A tyrosine on one of the target's helices offers a broad aromatic face to a binder, within a site that also includes tryptophans and charged side chains. The target is a bacterial outer membrane lipoprotein BamD-like domain-containing protein, and the binder was a nanobody. None of these designs was made or assayed, so structures and binding outcomes alike are computed.

Target sequence: MARSFGVIWLCLGLLALPACTDPARERFEAAEKALLEQKMESALAGYRSIPKEFPQSRYAPIALLRQGGLFGSFFRNYPAALEAYESLVFNYPRAAEAPQALLRQGEIHLLHFLDYAAAAEDLESIRRQFPRFAEMDEVLLLLAKAYGGMADPSRQVAALSELTERFPDFPRAAEGRWMLAYAYLAQGKFFEADREFRKLFYLVSDRKAITRARWGMAQALEGSGQLGAAVEQYEAIRNDWEDPAYVAEKIDRLKKRMKAR

Starting nanobody: EVQLVESGGGVVQPGGSLRLSCAASGFTLSDDELSWVRQAPGKGPEWVSWIVQEFNYPFYADSVKGRFTISRDNSKNTLYLQMNSLRPEDTALYYCARDFPFGPEWDEPYSSQGTLVTVSS

Residues are numbered sequentially along each chain, not by an antibody scheme. Each variant was compared with the reference, meaning the best design up to that point.

The first swap, P109I, replaced a binder proline that rested against target Y246 and E249 and made a backbone hydrogen bond to R253. Predicted binding was impaired, and the variant could not be placed reliably. Proline restricts the backbone, so its loss may have loosened the loop.

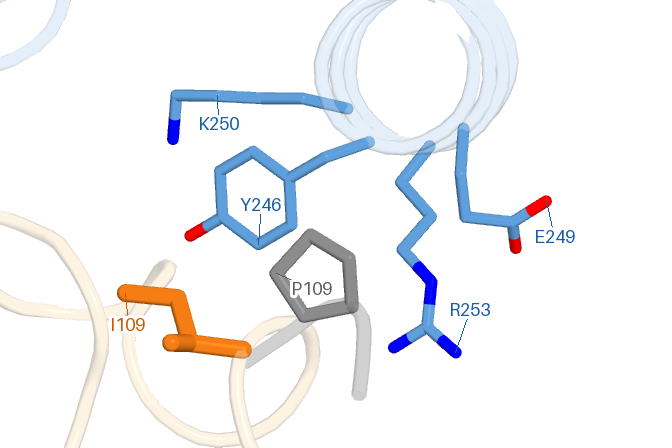
P109I overlaid on the earlier pose, with the old side chain gray, the new one orange, and target Y246, E249, K250 and R253 blue. Only one of the repeated predictions is pictured each time, with dashes for its possible hydrogen bonds; some don't hold up in repeat predictions, and the text doesn't count them.

Y57V removed a tyrosine that lay against target K145 and M179 and hydrogen-bonded to Q156 and the backbone of A144 and K145. The variant was expected to grip more loosely than the reference. No trustworthy pose emerged, but valine may have been too short to reach M179.

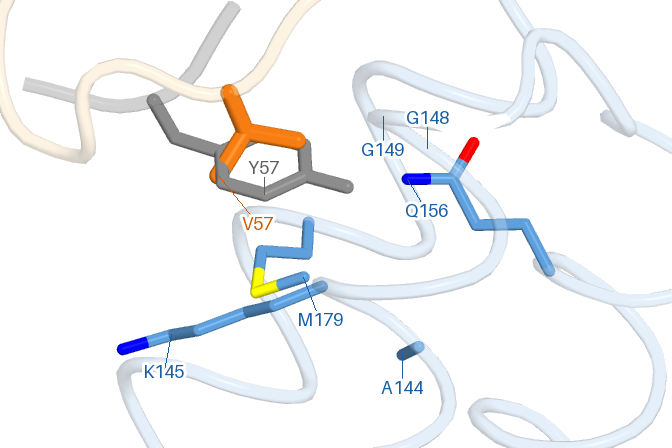
Y57V beside target A144, K145, Q156 and M179.

F59M/D99Y changed a ring touching target Y182 and A183, and an aspartate that paired with K250 but sat near the similarly charged E222. The modelled interaction was weakened. With the binding geometry uncertain, neither swap could be blamed alone.

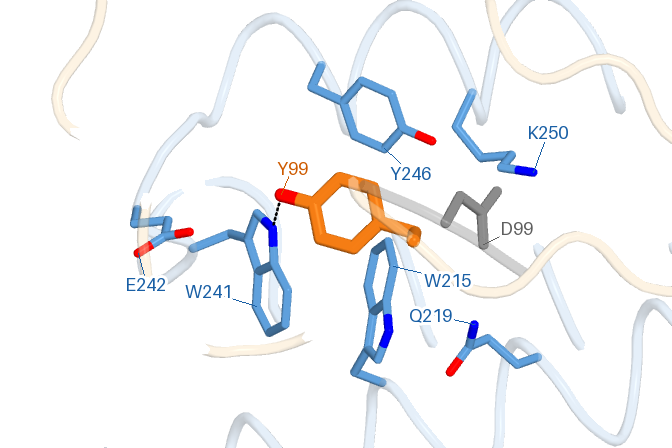
D99Y with target W215, W241, Y246 and K250.

F102L trimmed a side chain that contacted target L185, F190, Q219, E222 and G223. The predicted consequence was better binding, and this variant became the reference. Leucine kept F190, Q219 and E222 as partners. Since it added none, the smaller hydrophobic group may simply have fitted more comfortably.

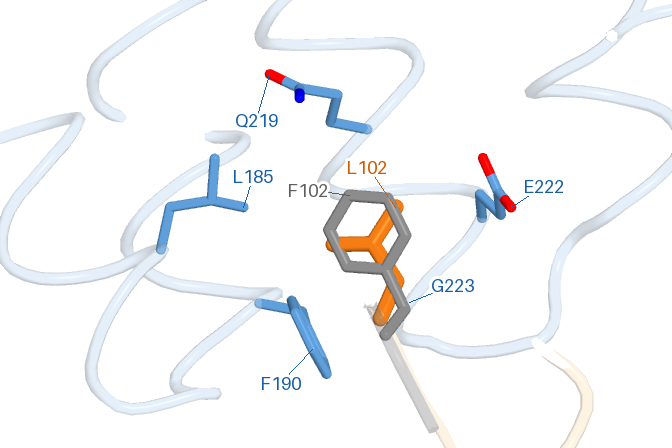
F102L among target L185, F190, Q219, E222 and G223.

P109E revisited the proline, which now lay against target Y246, E249, K250 and R253. Computed binding deteriorated sharply, and no reliable pose was found. Besides losing proline's rigidity, as isoleucine had, glutamate may have been repelled by E249.

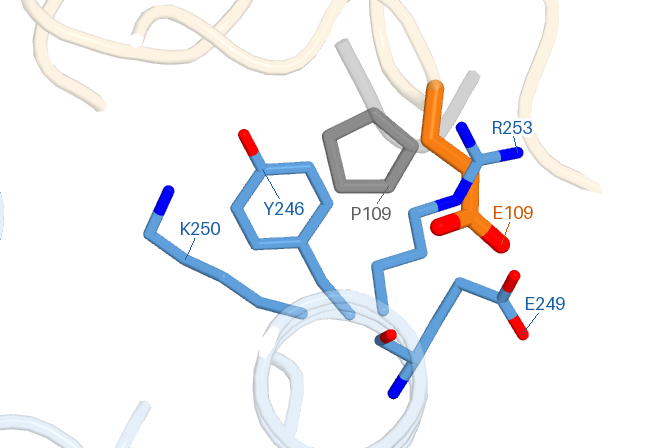
P109E overlaid on the earlier pose, near target Y246, E249, K250 and R253.

Y57F/Y110P replaced two binder tyrosines. Y57 touched target K145 and M179, with hydrogen bonds to Q156 and the K145 backbone, while Y110 leaned on Y246 and hydrogen-bonded to D243. Predicted binding was essentially unchanged, so the reference stayed. F57 contacted Q156 and M179, P110 had no lasting partner, and binder P109 left Y246 and E249. New salt bridges, from binder D31 to target K208 and binder E108 to target R253, may have offset the losses.

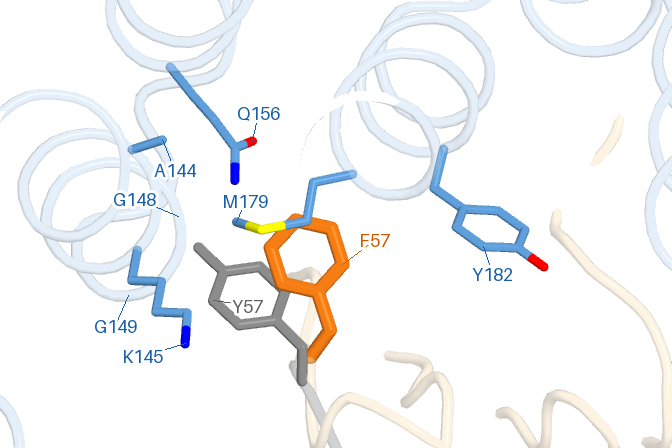
Y57F beside target K145, Q156 and M179.

Y57M/D99Y changed the same tyrosine at 57, along with the aspartate that bonded to target Q219 and K250 near E222. The variant was expected to grip more tightly and became the reference. M57 retained M179, while Y99 nestled against W215, W241 and Y246 and hydrogen-bonded to W241. The pose shifted, giving binder R98 a salt bridge to target E242 but breaking those of binder E54 and E105. Tyrosine plausibly suited this aromatic cluster, yet D99Y had also been in a losing pair, so it could not take sole credit.

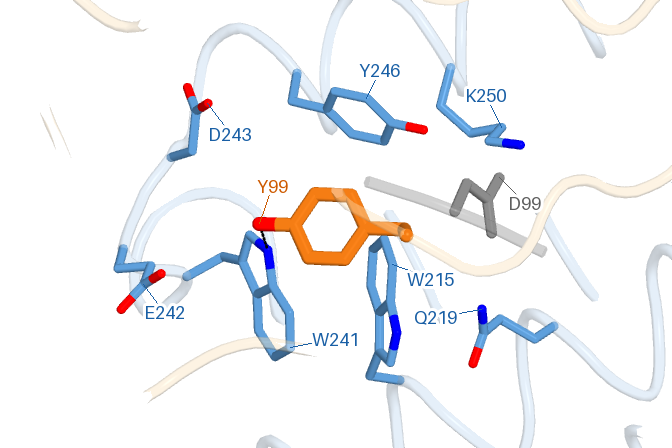
D99Y among target W215, Q219, W241, Y246 and K250.

P58D/E108P altered residues that only grazed target G148 and Y246, respectively. The modelled interaction was strengthened, and both swaps were carried forward. D58 still only brushed G148 and P108 had no stable partner, but binder E54 regained its salt bridge to target R212. The benefit was probably indirect, perhaps through loop shape.

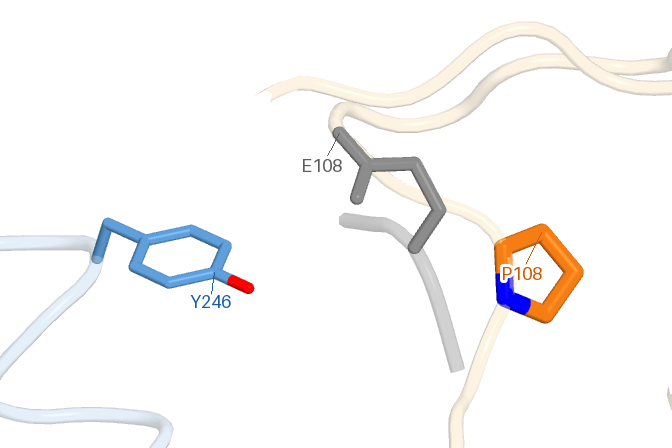
E108P near target Y246.

W50V/D107Y replaced a tryptophan covering target Y182, L185 and A186 and an aspartate paired with R253. The predicted result was worse binding. V50 lost hold of the target, while Y107 met Y246, E249 and R253, and binder E33 and F100 picked up Y182. These additions apparently could not repay the loss of the large ring, the salt bridge, or both.

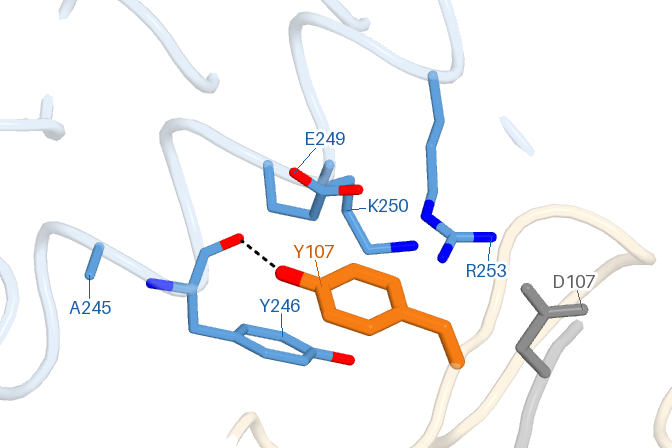
D107Y beside target Y246, E249 and R253.

D31S changed a residue whose backbone hydrogen-bonded to target R212. Computed binding held steady, and the swap was not kept. Serine merely skimmed E242, suggesting that the original contact mattered little.

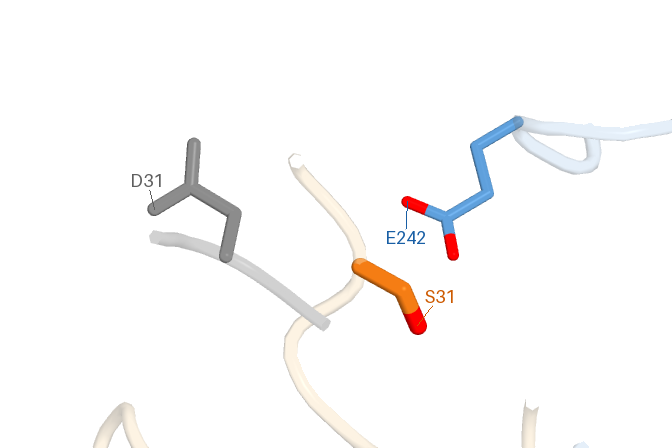
D31S near target E242, with the old binder overlaid on the new pose.

E33W/Y110K replaced a glutamate paired with target R212 and the tyrosine hydrogen-bonded to D243. Binding was predicted to be impaired. W33 lay against R212 and W215, K110 found no consistent partner, and binder E105 came near the likewise acidic target E222. The added bulk seemingly did not make up for the poorer polar interactions.

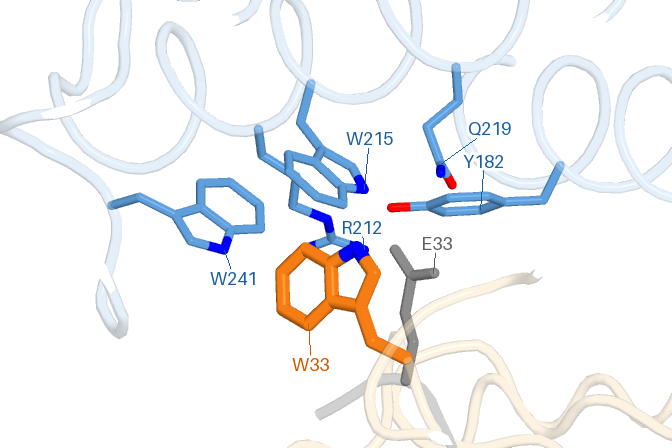
E33W with target Y182, R212 and W215.

D31P/R98S changed the residue with the backbone bond to target R212, plus an arginine bridging E242 and D243. The expected grip was looser than the reference's. Neither new residue engaged the target steadily, and binder Y110 lost its hydrogen bond, although binder D32 gained a salt bridge to R212. Because position 31 had tolerated serine, losing the arginine was the likelier cause, though proline could also have distorted its loop.

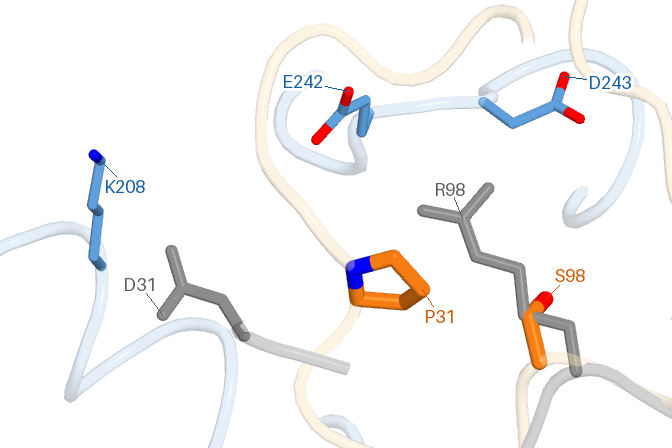
D31P/R98S with target K208, E242 and D243.

D32S removed a negative charge close to target E242. The modelled interaction was preserved, and the reference stood. S32 lightly touched E242, which binder Y99 now also contacted. Any repulsion relieved was presumably mild.

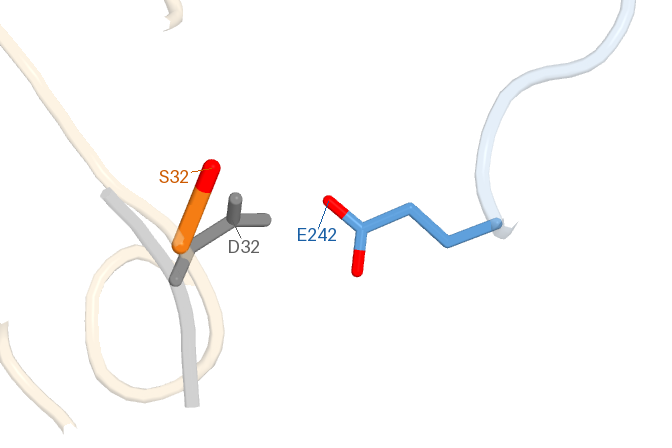
D32S beside target E242.

W50Y/Y99N shrank two binder aromatics, the first lying on target Y182, L185 and A186, the second on W215, W241 and Y246. The predicted consequence was far worse binding. Y50 scarcely reached its patch, N99 offered only a hydrogen bond to Y246, and binder Y110 let go of D243. Losing close packing on two surfaces at once probably explained the size of the drop.

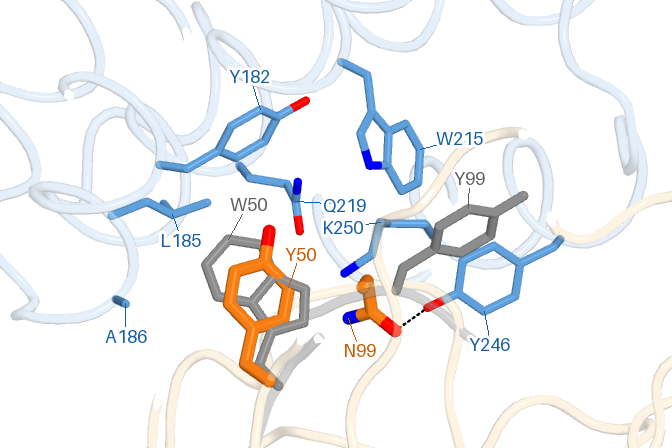
W50Y/Y99N with target Y182, L185, A186, W215 and Y246.

W106F changed a binder tryptophan with no persistent target contact. Computed binding stayed about level, and the reference was retained. Phenylalanine was equally unengaged, as would be expected outside the interface.

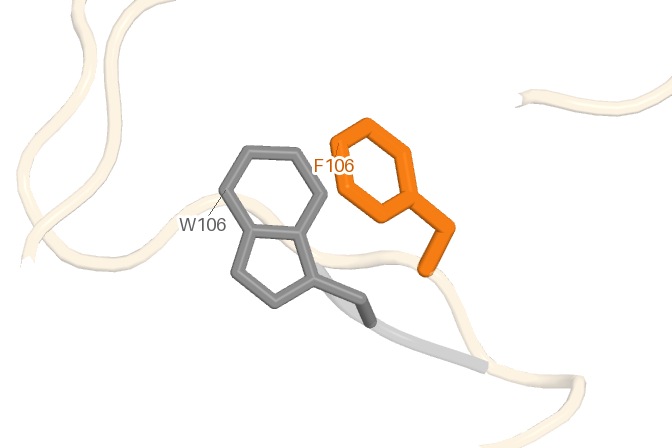
W106F, with no target residue close enough to be drawn.

The best design overall carried Y57M/P58D/D99Y/F102L/E108P. It was predicted to bind far better than the starting nanobody, and its interface was modelled with confidence.

Final nanobody: EVQLVESGGGVVQPGGSLRLSCAASGFTLSDDELSWVRQAPGKGPEWVSWIVQEFNMDFYADSVKGRFTISRDNSKNTLYLQMNSLRPEDTALYYCARYFPLGPEWDPPYSSQGTLVTVSS

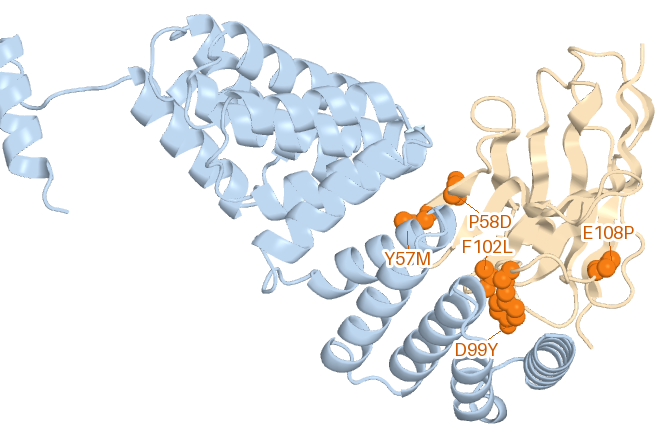
The final complex, with the target pale blue, the binder pale orange and the side chains that differ from the start as orange spheres.

Taken together, the predictions favored large aromatic side chains on two target surfaces. Binder W50, F55 and F59 gathered around target Y182, while binder Y99 met the cluster of W215, W241 and Y246. They also favored leucine over phenylalanine at binder position 102, against target F190, and a side chain at 57 long enough to reach M179, with no evident need for a hydroxyl.

Around this packing, the favored design matched charges: binder E33 and E54 with target R212, binder D107 with target R253, and binder R98 with target E242 and D243. Binder positions 31 and 32 tolerated serine, and 106 tolerated phenylalanine. The predictions argued against isoleucine or glutamate in place of P109 and against valine at 57. On the evidence of paired swaps only, they also argued against shrinking W50 or Y99, or giving up the salt bridges of E33, R98 and D107.